Minibinder design against a rubrerythrin diiron-binding domain protein

The target is a rubrerythrin diiron-binding domain-containing protein from Acidaminobacter.

Target sequence: MSLYDLAVKMEMDGEQYYLELANNAVNPGIKAVFELMAADEHKHYEIVSNIISGSVRFMEGTSLDTLKSVFAKALETKESLEMPEHAFEAYMKAADMERSSIEFYKDAYERTNSDHEKKILIELQEEENRHLMIVENLAEYVRRPEEWVESAEFNHMMEY

Starting binder sequence: SMTEKQKEDLAFLIKLKKLLKKRMKKTKDKKRKKWYELLFRIAEGSTVQFAKQVKKEIEEEEKQ

Modelled complex:
Amino acid sequence: MSLYDLAVKMEMDGEQYYLELANNAVNPGIKAVFELMAADEHKHYEIVSNIISGSVRFMEGTSLDTLKSVFAKALETKESLEMPEHAFEAYMKAADMERSSIEFYKDAYERTNSDHEKKILIELQEEENRHLMIVENLAEYVRRPEEWVESAEFNHMMEY
Amino acid sequence: SMTEKQKEDLAFLIKLKKLLKKRMKKTKDKKRKKWYELLFRIAEGSTVQFAKQVKKEIEEEEKQ
Repeated sequence: MSLYDLAVKMEMDGEQYYLELANNAVNPGIKAVFELMAADEHKHYEIVSNIISGSVRFMEGTSLDTLKSVFAKALETKESLEMPEHAFEAYMKAADMERSSIEFYKDAYERTNSDHEKKILIELQEEENRHLMIVENLAEYVRRPEEWVESAEFNHMMEY
Repeated sequence: SMTEKQKEDLAFLIKLKKLLKKRMKKTKDKKRKKWYELLFRIAEGSTVQFAKQVKKEIEEEEKQ
């Protein structure tokens, strides 16, 4: 079993878990975000499968129509976010999965001599880091608002 | 060069980010502000990926 065979299984498990989170979400905006993340995991599954088969392909971005639908649903959330029971534990499990995926792809990057594979592995790490950011922020929502600390990067963007 | 569809898609992402910034500035509720921050970070990542995809497609077109 190759390193990439393990990655395929990891991405399938990730897709399934985000679909479960979407199914359990109460807020339509949160549900849409998880559906987007599940779609991202499916694309990861596809690109890794292409590496296994020897196909030379680059990773596709999320379709703009999908993004428009996600943001439309997310922007309908006017006042507050409703969270399902046990959301904190569920979102922290997602965070652990993303950390494991990031470390897996970092290790794979160091092992390959293929420039094509290196480029894909960087893109995979970037997407999984965005997923980690999302689920960590959602977990903070569930835990306690007073423990919320604004990101220095985000405050800088707000200035200009 | 970019197709008309690609130009429209970029314009959408730019407008979305501007909308999210305006909402973040107007919102007094901390949880709602964090929600808009999260959405902005998703939109920013989507913009980066879109730009990379467009660059790849233009480079492939120029090789022909």

All structures here, and all judgments of whether a change helps, harms or preserves binding, come from computation rather than measurement.

1. Trp35Phe, in the binder's second helix, makes predicted binding weaker. The tryptophan lies against target Gly29, Ile30, Ala74 and Leu81 and hydrogen-bonds to the backbone of Ala74. Phenylalanine reaches the same residues but has no ring NH to donate, and the lost bond probably contributes to the decline. The starting design remains the baseline.

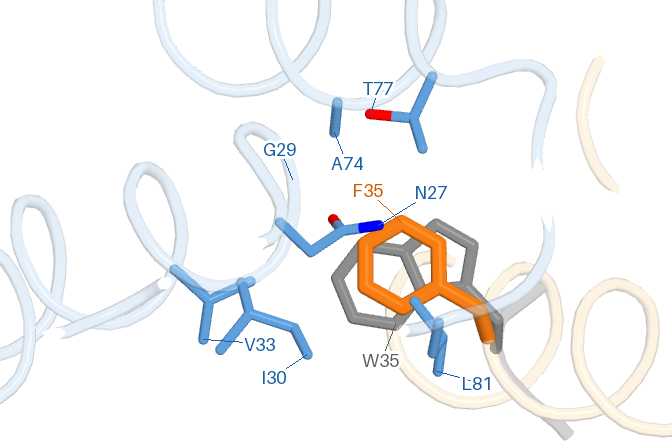
Trp35Phe beside target Gly29, Ile30, Ala74 and Leu81, with the old side chain gray, the new one orange and target residues blue. The close-ups each come from a single predicted structure, whose polar contacts are dashed; some don't hold up in repeat predictions, and the text doesn't count them.

2. Lys5Arg/Lys34Arg leaves predicted binding essentially unchanged. In the first helix, Lys5 sits near the like-charged target Lys68, whereas Arg5 makes no lasting contact. In the second, Lys34 rests against target Tyr141 and Trp148; Arg34 keeps Tyr141, trades Trp148 for Val149 and hydrogen-bonds to the backbone of Glu140 and Arg144. Binder Gln53 loses its bond to target Gly61, so gains and losses may cancel. Neither change is kept.

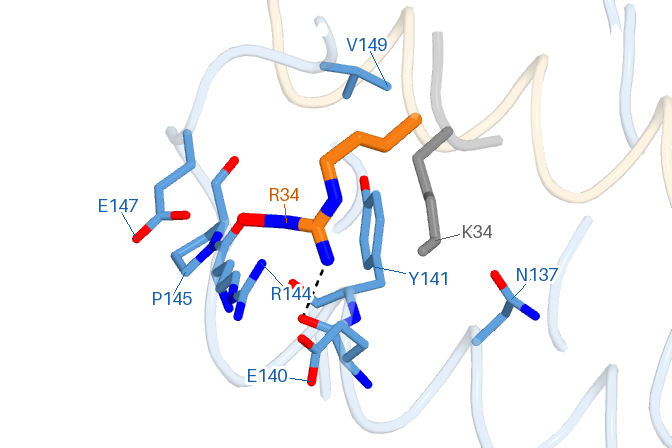
Lys34Arg with target Glu140, Tyr141, Arg144 and Val149.

3. With Phe12Trp, predicted affinity rises. This first-helix position faces Leu64 and Lys68 on a target helix, and tryptophan keeps both while also reaching Leu67. Its broader ring probably covers more of this largely nonpolar patch. The variant becomes the baseline.

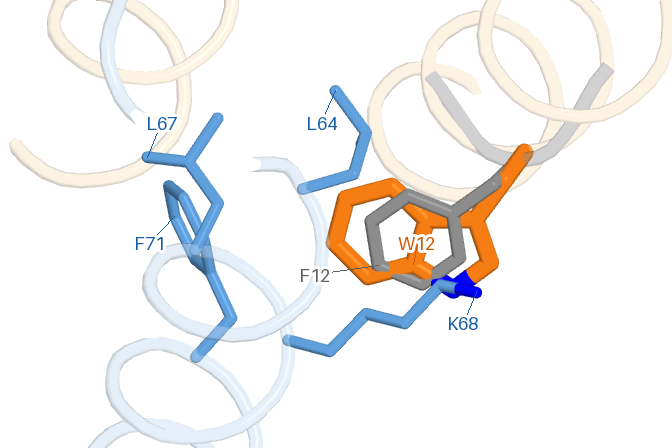
Phe12Trp with target Leu64, Leu67, Lys68 and Phe71.

4. Glu37Gln/Leu38Glu is a far poorer predicted binder and is dropped. In the baseline's second helix, Glu37 touches target Phe154, and Leu38 nestles against Ile134 and Leu138. The variant cannot be placed reliably on the target, so its contacts are unknown. Burying a carboxylate among hydrophobic side chains is a likely cause, although Leu38Glu is not tested alone.

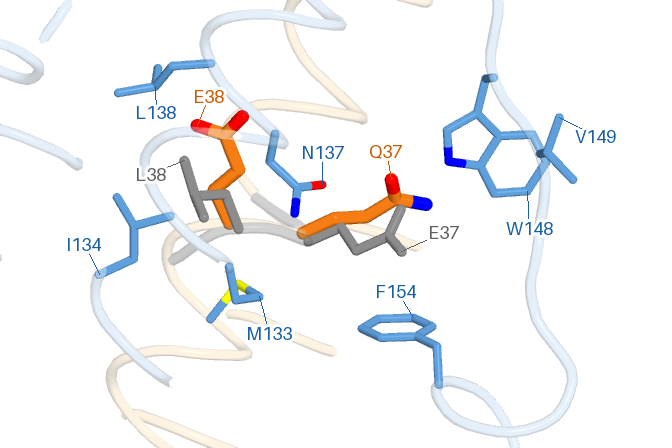
Glu37Gln/Leu38Glu laid onto the earlier design's pose, near target Ile134, Leu138 and Phe154.

5. Lys21Glu/Leu39Phe greatly reduces predicted binding. Lys21, in the first helix, touches target Met158 and hydrogen-bonds to its backbone, and glutamate gives up both interactions. Leu39, in the second, meets target Phe71 and Ala74, to which phenylalanine adds Ile30 and Val33. The lost bond could be responsible, or the larger ring could crowd its site, but the pair does not separate these possibilities. The baseline stands.

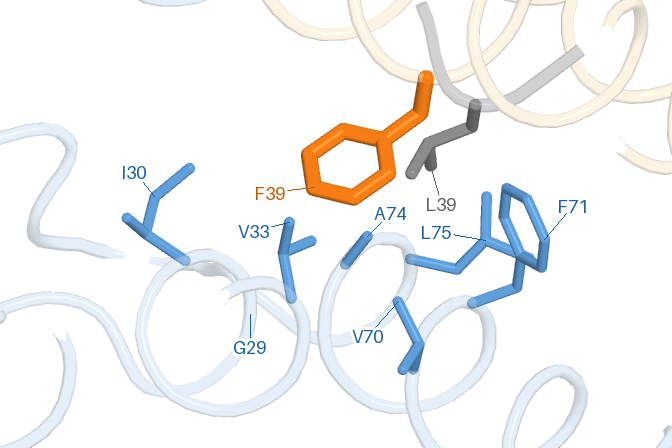
Leu39Phe among target Ile30, Val33, Phe71 and Ala74.

6. Trp35Leu makes predicted binding much weaker and is discarded. No dependable bound arrangement emerges. Leucine lacks both the NH that bonds to target Ala74 and the flat ring that spans Gly29, Ile30 and Leu81. The milder loss with phenylalanine suggests that aromatic surface matters here as well as the hydrogen bond.

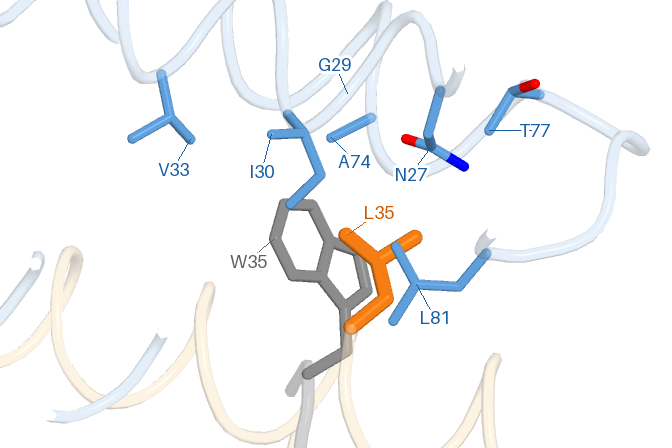
Trp35Leu with target Gly29, Ile30, Ala74 and Leu81.

7. After Leu13Phe, predicted affinity is about the same. Leucine at this first-helix position touches target Leu64, and phenylalanine extends to Leu67 too. Binder Phe50 meanwhile loses contact with Leu64, so the ring may simply redistribute the coverage of this patch. Leu13 stays.

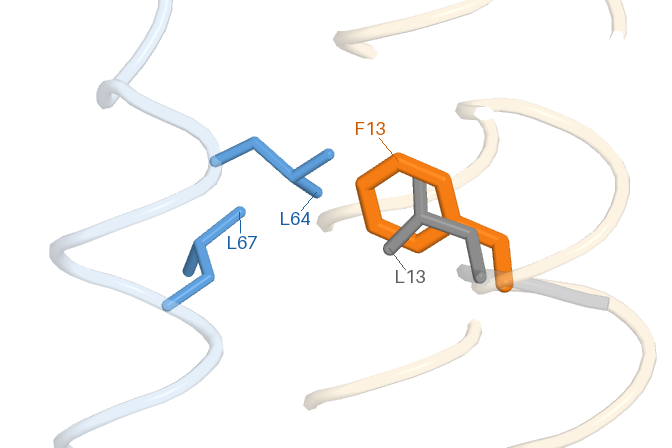
Leu13Phe next to target Leu64 and Leu67.

8. Lys34Arg/Lys56Arg, both in the second helix, improves predicted binding. Lys34 touches only target Tyr141, while arginine hydrogen-bonds to the backbone of Tyr141, Arg144 and Pro145 and lies along Glu146 and Val149. Its guanidinium group is well suited to the exposed carbonyls of a helix end and loop. Position 56 exchanges target Phe58 and a salt bridge with Glu123 for Ile122 and a salt bridge with Glu126.

The binder also shifts, forming salt bridges from its Lys5 to target Asp65 and from its Asp9 to target Lys68. Because Lys34Arg brings no net gain alongside Lys5Arg, and neither arginine is tested alone, the credit belongs to the pair. Both enter the baseline.

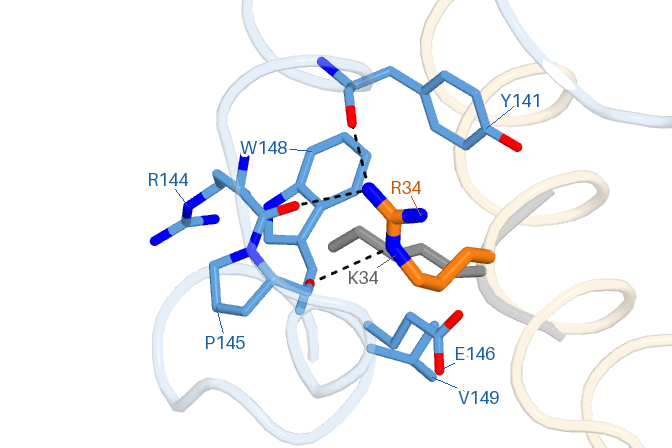
Lys34Arg with target Tyr141, Arg144, Pro145, Glu146 and Val149, the old binder laid onto the new pose.

9. With Arg32Asp, predicted affinity falls sharply. Arg32, in the second helix, reaches a target loop, hydrogen-bonding to the backbone of Thr77 and touching Leu81. Aspartate holds no stable contact, and the distant salt bridge between binder Lys5 and target Asp65 also disappears. Aspartate's short reach and poor fit to helices may contribute. The change is not kept.

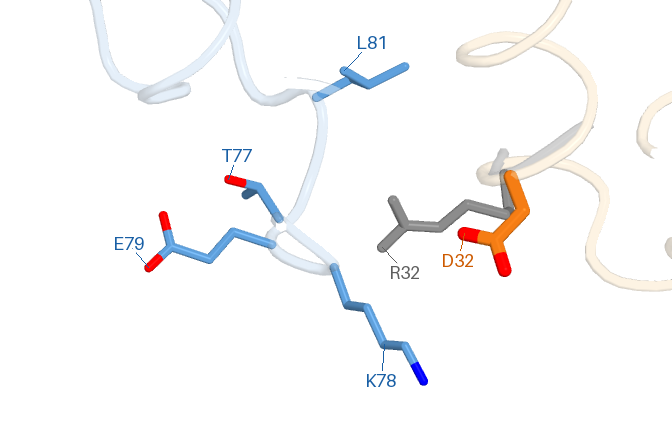
Arg32Asp beside target Thr77, Lys78, Glu79 and Leu81.

10. Ser46Tyr is a better predicted binder. The small serine in the second helix only grazes target Leu67 and Met133. Tyrosine reaches Leu36, Asp40, Thr62, Leu67 and Arg130 and hydrogen-bonds to Asp40, apparently filling vacant space with a ring whose polar tip finds a partner. The binder shifts again, and its Trp12 regains target Leu64 and Leu67. Tyr46 is carried forward.

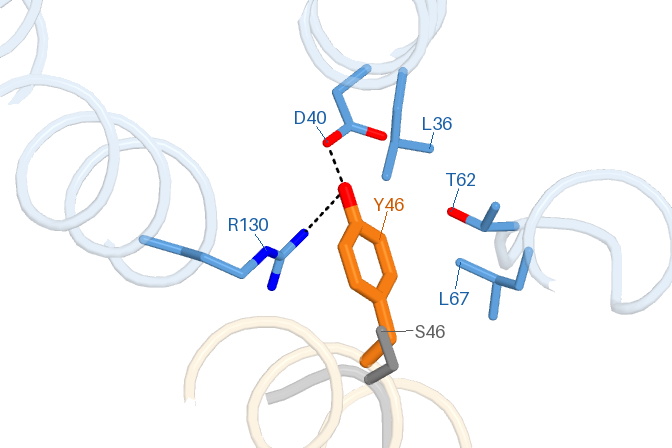
Ser46Tyr among target Leu36, Asp40, Thr62, Leu67 and Arg130, the old binder laid onto the new pose.

11. Glu37Lys leaves predicted binding about where it was. Glu37 hydrogen-bonds to target Trp148 and touches Phe154, while lysine engages neither, and binder Lys21 and Met24 lose contact with target Met158. These interactions seem dispensable. Tolerance of a charge reversal here also points toward Leu38Glu as the harmful change in variant 4, though on a different baseline. Glu37 is retained.

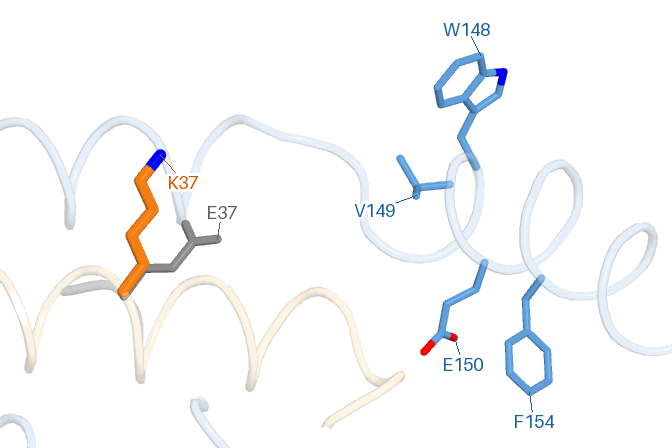
Glu37Lys near target Trp148 and Phe154.

12. Val48Ile has no appreciable effect on predicted affinity. Neither side chain at this second-helix position makes sustained contact with the target, so the added carbon has little to act on. Salt bridges from binder Lys31 to target Glu146 and from binder Arg41 to target Glu153 lapse without evident cost. Val48 stays.

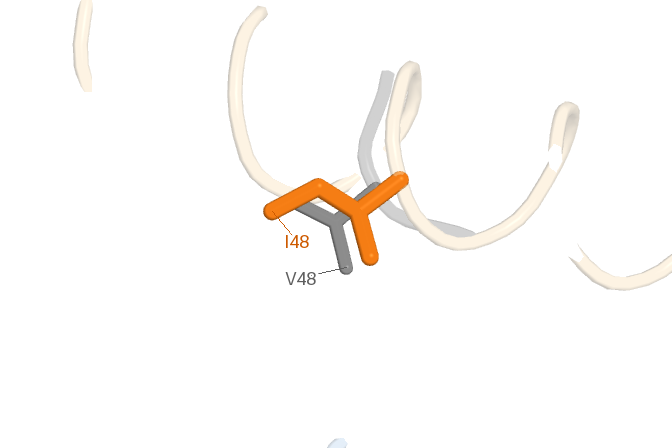
Val48Ile, with no target residue close enough to be drawn.

13. With Arg32Glu, predicted binding is essentially unchanged. In this baseline Arg32 touches target Lys78 and bonds to its backbone, whereas glutamate merely brushes Thr77. Neither that bond nor a positive charge appears necessary, so charge alone cannot readily explain the aspartate result. Glutamate's greater length and helix preference, or the newer baseline, may account for the difference. The baseline keeps Arg32.

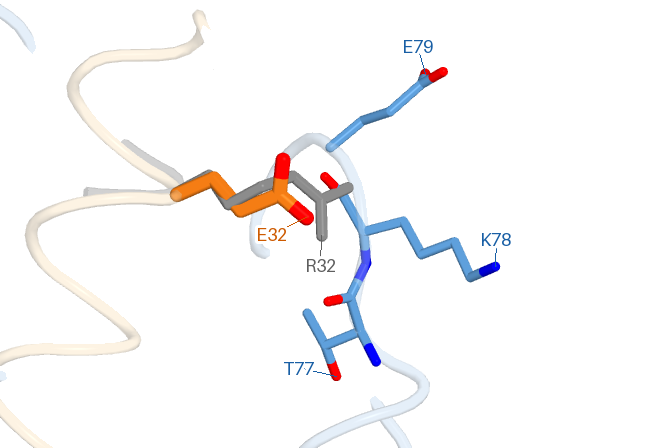
Arg32Glu beside target Thr77, Lys78 and Glu79.

14. Thr47Lys is neither a better nor a poorer predicted binder. Like its neighbor at 48, this position has no persistent target contact before or after the change, and the new charge finds no partner across the interface. The change is not adopted.

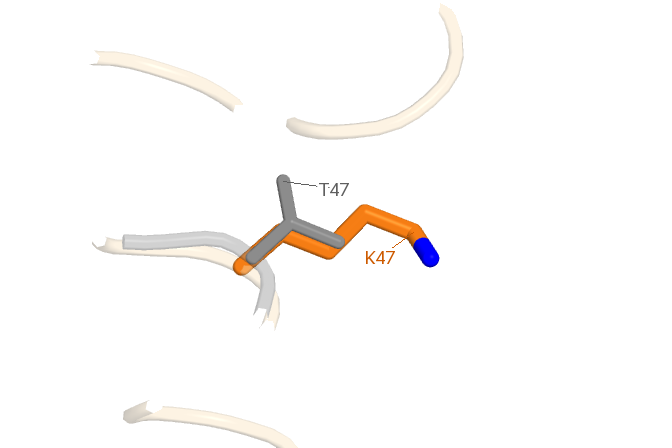
Thr47Lys, with no target residue near enough to be shown.

15. Arg32Tyr holds predicted affinity roughly level. Tyrosine replaces the arginine's interactions with target Lys78 by leaning on Thr77 and Leu81 and hydrogen-bonding to the backbone of Glu79. The loop seems to accommodate quite different long side chains without favoring one. Arg32 remains.

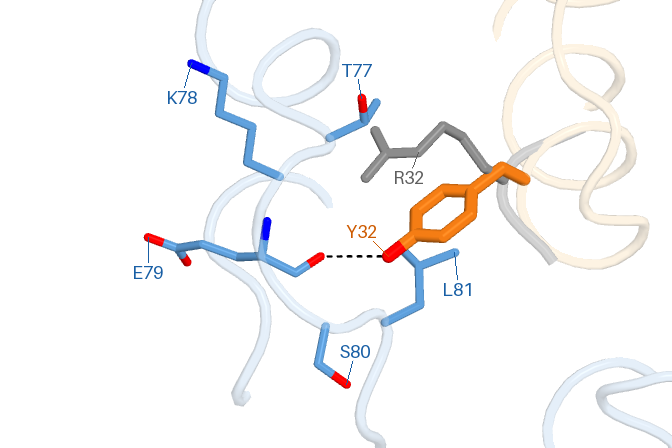
Arg32Tyr with target Thr77, Lys78, Glu79 and Leu81.

16. Arg41Tyr gives much the same predicted binding. Arg41, in the second helix, touches target Met133 and forms a salt bridge with Glu153. Tyrosine keeps Met133 and gives up the bridge for contact with Arg130, Phe154 and Met157, while binder Met24 loses target Phe154 and binder Leu38 loses target Met133. The exchange appears to be even, and the baseline is unaltered.

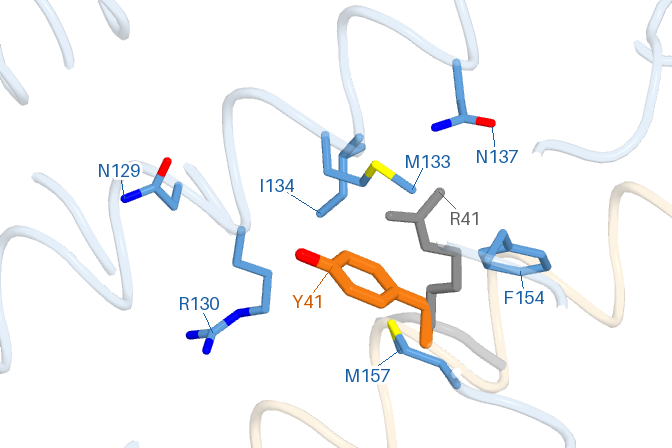
Arg41Tyr with target Arg130, Met133, Phe154 and Met157.

The best design overall is variant 10, which carries Phe12Trp/Lys34Arg/Ser46Tyr/Lys56Arg. Its predicted binding is far stronger than the starting design's, and its interface is modelled with confidence.

Final binder sequence: SMTEKQKEDLAWLIKLKKLLKKRMKKTKDKKRKRWYELLFRIAEGYTVQFAKQVKREIEEEEKQ

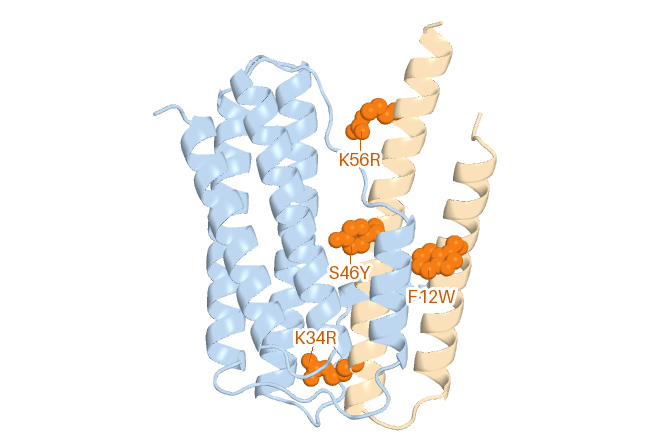
The whole final complex, with the target pale blue, the binder pale orange and the side chains that differ from the start as orange spheres.

Against this target, the predictions favor a hydrophobic helical face with large aromatic side chains that can also hydrogen-bond. Binder position 35 is best as tryptophan, bonded to target Ala74, and position 46 benefits from a tyrosine reaching target Asp40. On the first helix, tryptophan at 12 covers target Leu64, Leu67 and Phe71. Binder Leu38, Leu39 and Ile42 form the nonpolar center against target Val33, Phe71, Ile134 and Leu138. At the edges, arginines at binder positions 34 and 56 are favored as a pair, one facing the backbone around target Arg144 and the other the acidic Glu123 and Glu126.

The predictions argue against shrinking binder Trp35 or placing aspartate at 32, and, less specifically, against Glu37Gln/Leu38Glu and Lys21Glu/Leu39Phe. Binder positions 13, 37, 41, 47 and 48 tolerate the single changes tried, as does 32 with glutamate or tyrosine, but none of these raises predicted affinity, even where it adds contacts.